# Substitutions in a minibinder against an Asticcacaulis dehydratase domain protein

The target was the dihydroxy-acid/6-phosphogluconate dehydratase C-terminal domain-containing protein from Asticcacaulis.

Target sequence: MTQFTQIHCQTATTASAGFAILHGSLAPEGCVVKLDGFTVDVFDGPARVFGSTRDALDGIARGRIRACDIVIIRQDGSEITAAGLQSVADALEDADIERVTVLTDARTTGSESGAIIGQVAPGAQARGPIAYVNDDDIIHIDIAARRIDVFADIDLRRATKAQKPGKITFGAGALEKYARMVTSVTNDGLL

Starting binder sequence: QSEEERERLWRDLLYAFFNQVYVVLRERLGFDPEELFELRPRIFRRIEERFKGYSVEELEKLFQ

Predicted complex (target, then binder):
């Protein structure tokens, strides 16, 4: 309630600031945010994972990217170039897909348009956490708190040799049933 | 293996299920990103409590 008053809250993000470094379970050694690409400081989104900018462009063209998704482009052997990252930003703009964050372990120039987080460390080729993110993993980004985290047990995925988990597939009926259960107004407090 | 490892696996299965429920909430039930951001911890807690006491194997069957 009091958060609706005119109480001034200072954020870490300003329109005139250049860059910020975030840390968290997705980037234990850091990543670089160009602040002018972001109008919202704290948000969640599902990951959409690609091994190249070409694959990301194909994903955009096939309608696999929705507003507020976190597009992850990690170096799985192919070089990710500044021109490639710019092509992805252009494609998102051309498709009018709003509030998509592009997240990469590749180096960025800082000249790319759009919402880009670069230099996630350790990178995928160094077996950093970004290598173990799957589609639909929820990514939490808090620029004011300098945090970037994944809603998944990355250390478990990295340590599990006896199980090679791909993305687990759940039945559409089960997903919809429990989505409706958690939003029922008969549950206390929207639970 | 150990009880700790089993609980960790159980919780990660629930993370995976919740993450896909999140997508259903957005795509089919009309929740916008701001609503989902605010509700996420409560939704996950609700799922966690609903499946308390279920084994991983029981959950895998149920989630098909």
């Amino acid at each position: 309630m009091t958060q609706f008053t005119q109480i001034h809250c200072q954020t870490a993000t300003t329109a005139s600031a250049g860059f910020a470094i975030l840390h968290g379970s997705l980037a234990p050694e850091g990543c670089v945010v160009k602040l002018d690409g972001f109008t919202v400081d704290v948000f969640d989104g599902p990951a959409r994972v690609f091994g190249s900018t070409r694959d990301a462009l194909d994903g955009i063209a096939r309608g696999r990217i929705r507003a507020c998704d976190i597009v992850i482009i990690r170096q799985d052997g192919s070089e990710i170039t500044a021109a490639g990252l710019q092509s992805v930003a252009d494609a998102l703009e051309d498709a009018d897909i709003e509030r998509v964050t592009v997240l990469t372990d590749a180096r960025t120039t800082g000249s790319e348009s759009g919402a880009i987080i670069g230099q996630v460390a350790p990178g995928a080729q160094a077996r950093g956490p970004i290598a173990y993110v799957n589609d639909d993993d929820i990514i939490h980004i808090d620029i004011a708190a300098r945090r970037i985290d994944v809603f998944a047990d990355i250390d478990l995925r990295r340590a599990t040799k006896a199980q090679k988990p791909g993305k687990i597939t759940f039945g559409a009926g089960a997903l919809e049933k429990y989505a409706r259960m958690v939003t029922s107004v008969t549950n206390d407090g929207l639970l | 293996q150990s009880e700790e490892e089993r609980e960790r696996l159980w919780r990660d299965l629930l993370y995976a299920f919740f993450n896909q429920v999140y997508v259903v909430l957005r795509e089919r039930l009309g929740f916008d990103p701001e609503e989902l951001f605010e509700l996420r911890p409560r939704i996950f807690r609700r799922i966690e409590e609903r499946f308390k006491g279920y084994s991983v194997e029981e959950l895998e069957k149920l989630f098909q």

All structures and binding outcomes described here were predicted by computation, and none was measured.

## Arg8 to Tyr and Leu13 to Phe

In the binder's first helix, Arg8 formed a salt bridge with target Asp153 and lay against Leu156, while Leu13 contacted target Phe170. The mutant was predicted to engage the target far less tightly than the parent sequence. The binder shifted, with Tyr8 meeting target Leu156, Arg157, Thr160 and Ala162, and Phe13 adding Ile168. Binder Arg11 took over the bridge to Asp153, apparently without compensating.

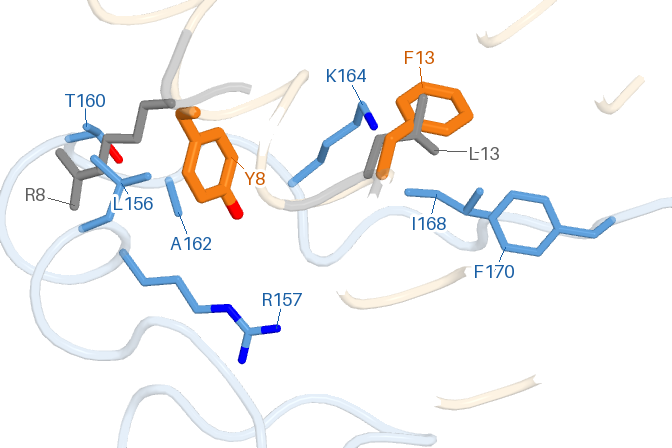
Arg8 to Tyr and Leu13 to Phe near target Leu156, Arg157 and Phe170, with the old binder overlaid on the new pose (old side chains gray, new orange, target blue). Here and below, any dashes link polar atoms that lie close in one sampled model; the discussion ignores those that don't recur across predictions.

## Arg8 to Ala

Arg8, the partner of target Asp153, was replaced alone. The modelled interaction lost strength against the parent sequence. Ala8 touched target Leu156 and Thr160, and the binder again shifted, suggesting that the arginine's salt bridge helped position this end of the helix.

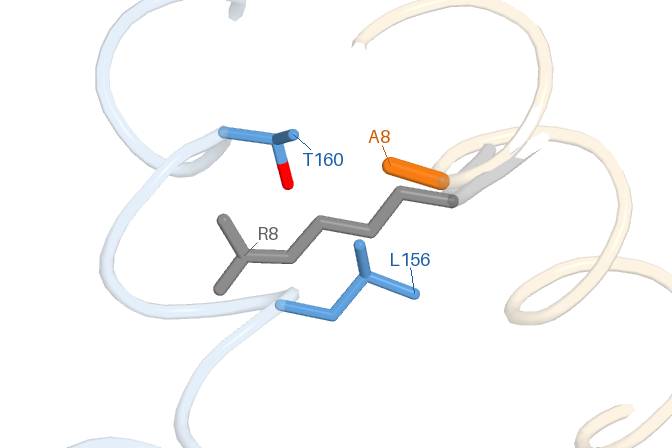
Arg8 to Ala near target Leu156 and Thr160, with the old binder overlaid on the new pose.

## Ala16 to Asp

Ala16, in the first helix, rested against target Phe170. In silico, the mutant's affinity improved, and it became the parent sequence. Asp16 kept that contact and formed a salt bridge with target Arg157. This pairing probably outweighed both the nearby negative charge of target Asp137 and binder Asp12's lost hydrogen bond to the Asp153 backbone.

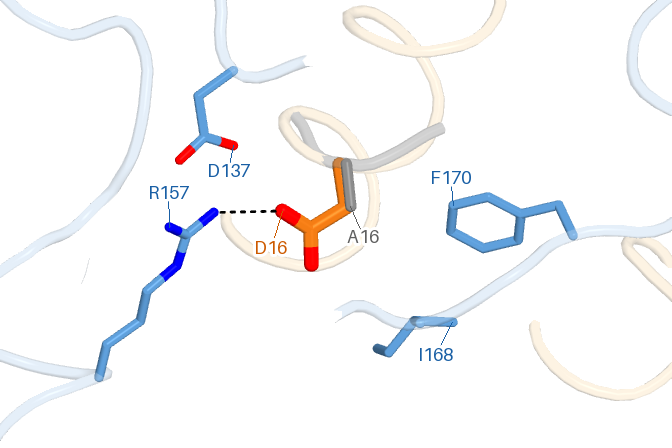
Ala16 to Asp, with target Asp137, Arg157 and Phe170.

## Glu34 to Tyr and Gln64 to Glu

Glu34, in the second helix, paired with target Arg99, and the C-terminal Gln64 grazed target Gly171. The substitutions greatly weakened predicted binding. Tyr34 hydrogen-bonded to Arg99 but could not form a salt bridge, while Glu64 remained peripheral. The lost charge pair was a plausible but unisolated cause.

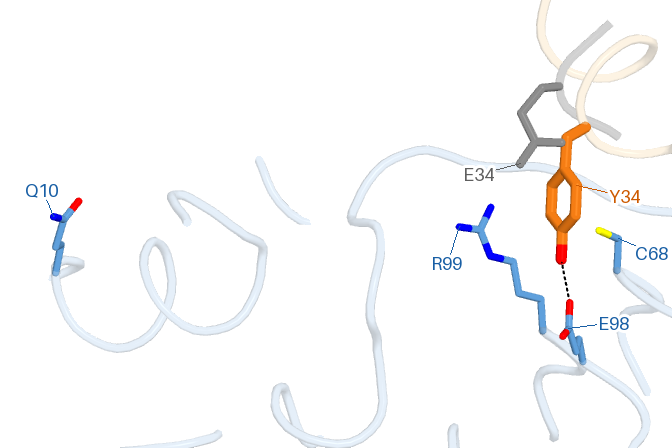
Glu34 to Tyr, with target Cys68, Glu98 and Arg99.

## Leu9 to Phe and Arg26 to Lys

Leu9 contacted target Leu156. Arg26, late in the first helix, touched target Pro46, hydrogen-bonded to the Ala67 backbone and paired with Asp69. The mutant was predicted to bind far less tightly than the parent sequence. Lys26 retained these interactions and Phe9 added target Thr160, although binder Phe44 lost target Phe151. The contacts did not readily explain so large a decline.

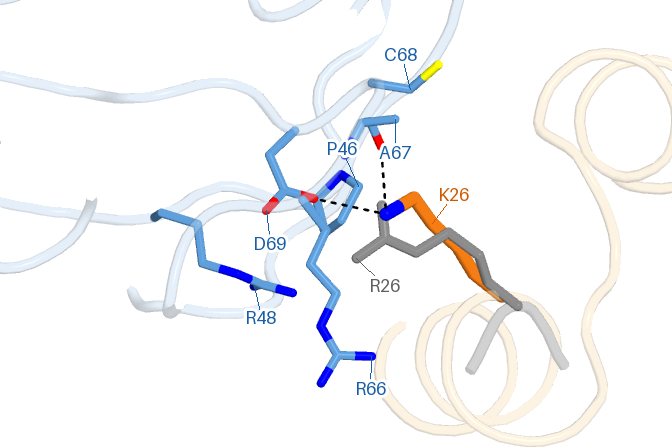
Arg26 to Lys, with target Pro46, Ala67 and Asp69.

## Phe31 to Ile and Arg50 to Glu

Phe31, in the loop after the first helix, lay against target Thr183, and second-helix Arg50 by now only brushed target Tyr178 and Met181. The binder bearing both substitutions was predicted to engage the target more tightly and became the parent sequence. Ile31 made little contact, but Glu50 settled against Tyr178 and Met181, and binder Arg46 also reached Met181. Closer packing along this target helix may have helped, though neither substitution was tested alone.

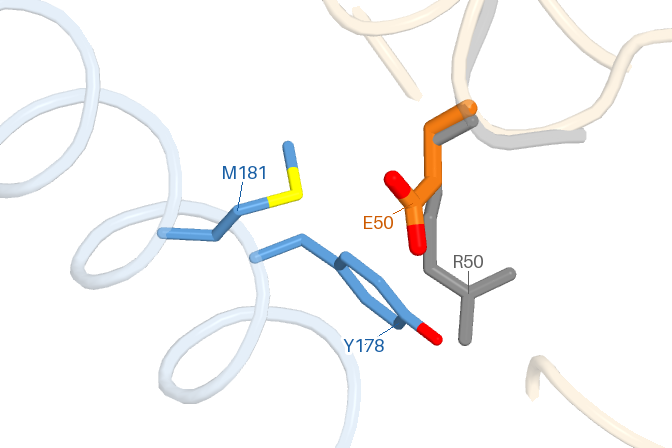
Arg50 to Glu, with target Tyr178 and Met181.

## Gln20 to Asn and Pro33 to Ala

Gln20, in the first helix, contacted target Asp136, Phe170 and Leu175 and hydrogen-bonded to the Ile168 backbone. Pro33, in the second, touched target Cys68. The modelled interaction lost much of its strength. Asn20 lacked the hydrogen bond and the Asp136 contact, probably being too short, and Ala33 met target Phe43 instead of Cys68. Binder Asp16 also lost its salt bridge.

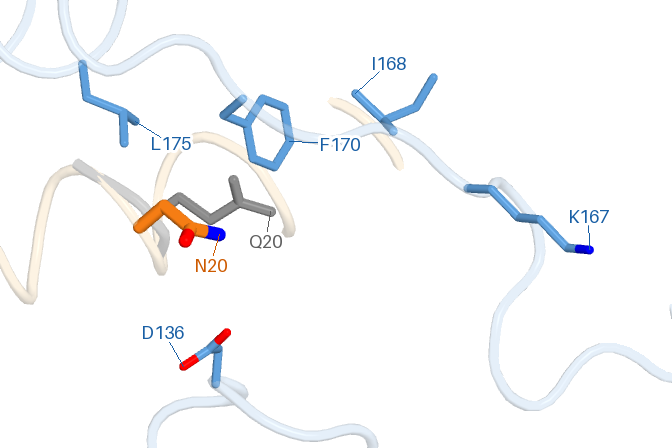
Gln20 to Asn, with target Asp136, Ile168, Phe170 and Leu175.

## Glu5 to Leu and Leu9 to Ile

Near the binder's N-terminus, Glu5 had no stable target contact and Leu9 touched target Leu156. In silico, affinity declined sharply relative to the parent sequence. Ile9 kept the contact and Leu5 skimmed the same residue, leaving the decline unexplained. Isoleucine's lower helix propensity may have contributed.

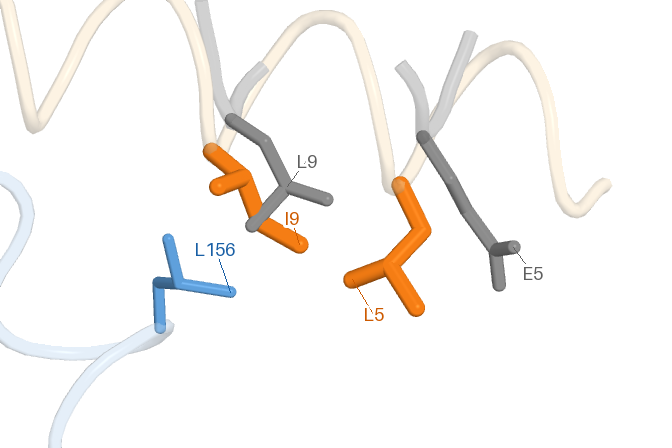
Glu5 to Leu and Leu9 to Ile, with target Leu156.

## Val24 to Ala and Phe51 to Leu

First-helix Val24 contacted target Leu175 and Ala179, and second-helix Phe51 contacted target Tyr178. The substitutions weakened predicted binding. Ala24 lost Ala179, Leu51 kept Tyr178, and binder Leu13 and Asp16 parted from target Phe170. The smaller side chains probably covered this hydrophobic surface less fully.

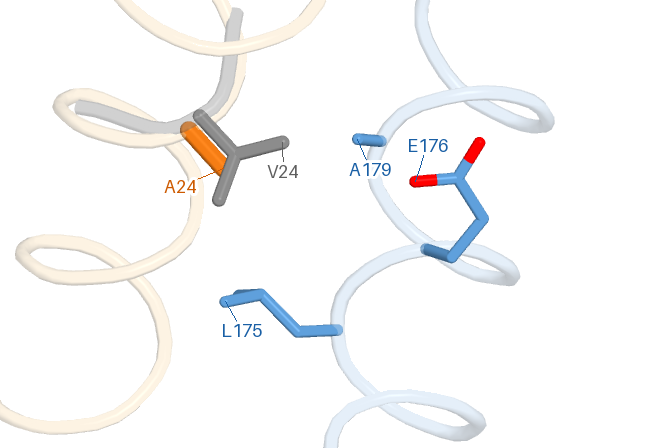
Val24 to Ala, with target Leu175, Glu176 and Ala179.

## Tyr22 to Trp and Phe37 to Tyr

First-helix Tyr22 touched target Ile138, and second-helix Phe37 lay across target strand residues Val42, Phe43, Asp44 and His140. The mutant was predicted to bind far less tightly than the parent sequence. Its placement was too uncertain to assign contacts. Either enlarged side chain might have crowded the strands.

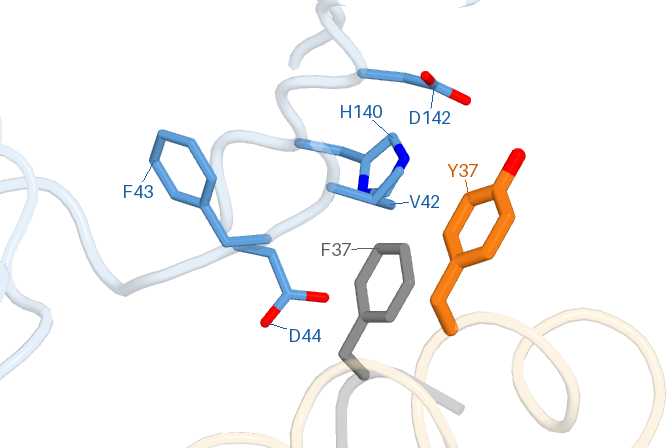
Phe37 to Tyr, with target Val42, Phe43, Asp44 and His140.

## Asp12 to Ala and Glu34 to Asp

First-helix Asp12 lay against target Asp153 and Leu156, and Glu34 paired with target Arg99. The mutant was predicted to engage the target more tightly and became the parent sequence. Ala12 made only faint contact, Asp34 preserved the salt bridge, and binder Gln20 gained a hydrogen bond to the target's Phe170 backbone. Removing a negative charge beside Asp153 may have helped, but the substitutions were not separated.

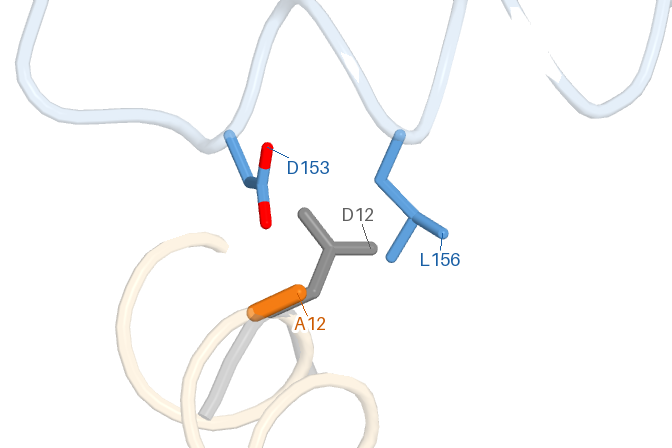
Asp12 to Ala, with target Asp153 and Leu156.

## Arg42 to Met

Arg42, in the second helix, only grazed target Asp188. The modelled interaction kept about the strength of the parent sequence, which was retained. Met42 made no lasting contact, suggesting that this position contributed little.

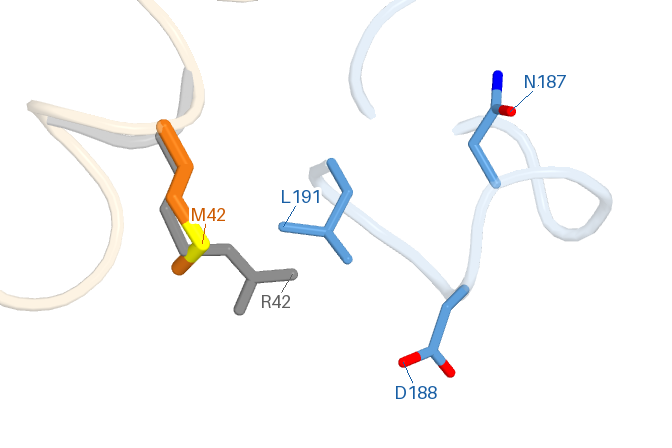
Arg42 to Met, with target Asn187, Asp188 and Leu191.

## Leu29 to Phe

Leu29, at the end of the first helix, touched target Ala179. In silico, affinity was on par with the parent sequence, and the substitution was not kept. Phe29 also reached target Glu176 and Arg180, but these charged residues probably offered the ring little hydrophobic burial.

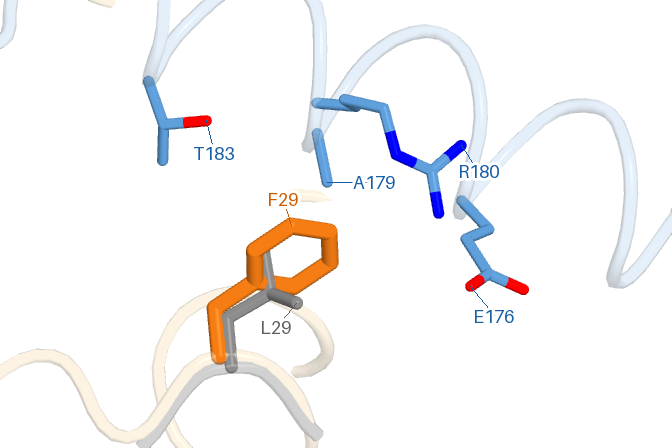
Leu29 to Phe, with target Glu176, Ala179 and Arg180.

## Asp16 to Phe and Gln64 to Leu

Asp16 paired with target Arg157 and touched Phe170, while Gln64 skimmed target Gly171 and Ala174. The substitutions greatly weakened predicted binding. Phe16 kept Phe170 but lost the salt bridge, and Leu64 made only glancing contacts. The binder shifted, and its Gln20 lost the hydrogen bond to target Ile168. This fitted the earlier benefit of Asp16, although a contribution from Leu64 could not be excluded.

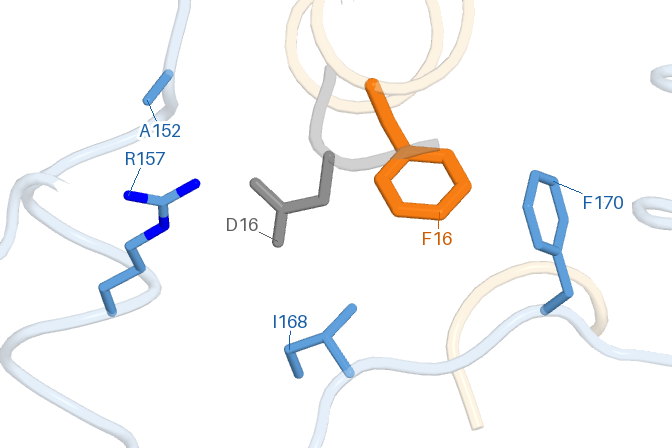
Asp16 to Phe, with target Ala152, Arg157 and Phe170.

## Phe17 to Gln and Phe51 to Ala

First-helix Phe17 sat among target Phe170, Ala174, Leu175 and Tyr178, and Phe51 also contacted Tyr178. The mutant was predicted to bind less tightly than the parent sequence. Gln17 touched only target Ile168 and Phe170, Ala51 lost contact, and the binder shifted, breaking its Asp16 salt bridge. The two rings had probably anchored it on this hydrophobic patch.

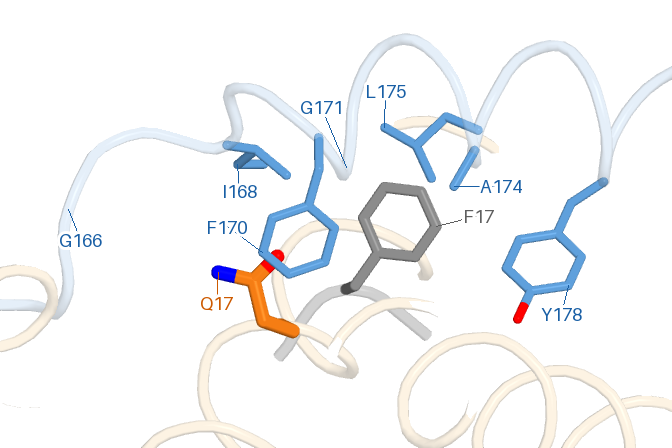
Phe17 to Gln, with target Ile168, Phe170, Leu175 and Tyr178.

## Glu27 to Arg and Phe63 to Ile

First-helix Glu27 paired with target Arg66. Phe63, in the third helix, touched target Phe170 and made a main-chain hydrogen bond with Gly171. The mutant was predicted to engage the target about as tightly as the parent sequence, which was retained. Arg27 paired with target Asp69 and hydrogen-bonded to the Arg64 backbone, but approached the like charges of Arg48 and Arg66. Ile63 added target Ile168 and lost its hydrogen bond. Gains and losses may have cancelled.

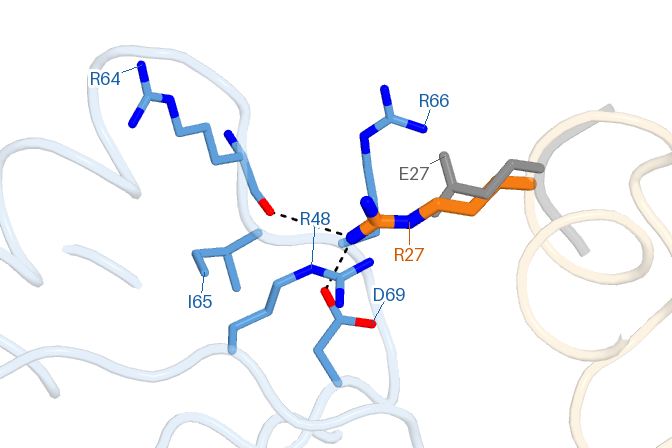
Glu27 to Arg, with target Arg48, Arg64, Arg66 and Asp69.

## Tyr22 to Asn and Glu27 to Asp

Tyr22 contacted target Ile138, and Glu27 paired with target Arg66. The modelled interaction kept roughly its strength, and the parent sequence stood. Both shorter residues retained their partners, suggesting that neither position required the longer side chain.

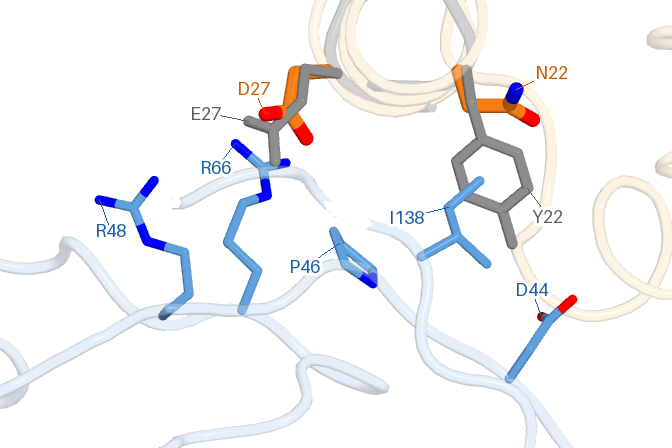
Tyr22 to Asn and Glu27 to Asp, with target Arg66 and Ile138.

## Final design and the target's preferences

The best design carried Asp12 to Ala, Ala16 to Asp, Phe31 to Ile, Glu34 to Asp and Arg50 to Glu. It was predicted to bind far better than the starting binder, with a confidently modelled interface.

Final binder sequence: QSEEERERLWRALLYDFFNQVYVVLRERLGIDPDELFELRPRIFRRIEEEFKGYSVEELEKLFQ

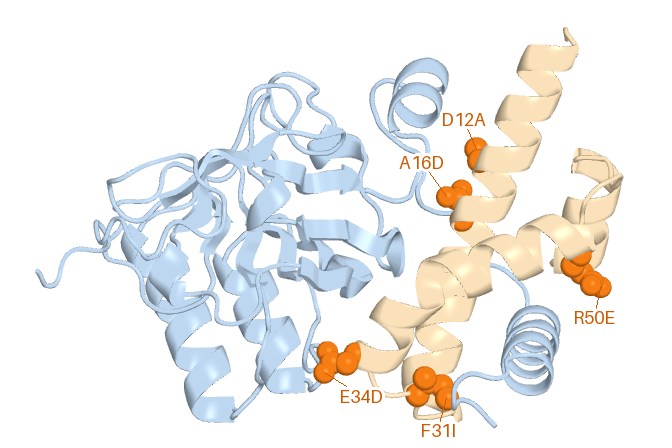
The final complex, with the target pale blue, the binder pale orange and substituted side chains as orange spheres.

The predictions favored hydrophobic coverage of target Phe170, Leu175, Tyr178 and Ala179 by binder Phe17, Val24 and Phe51, with Phe37 on the target's strands and Gln20 long enough to reach the Ile168 backbone. Binder Tyr15, Phe18 and Phe44 covered target Phe151 but were never varied.

Around these contacts, the predictions favored complementary charges: binder Arg8 opposite target Asp153, Asp16 opposite Arg157, and an acid at 34 opposite Arg99. Single substitutions supported the first two, while most other preferences rested on paired changes, including those for Ala12, Ile31 and Glu50 and for keeping Leu9 and Arg26. Binder positions 27, 29 and 42 tolerated the alternatives tried. The predictions argued against trading these salt bridges for aromatic bulk, shrinking the hydrophobic anchors, shortening Gln20, or enlarging positions 22 and 37 together.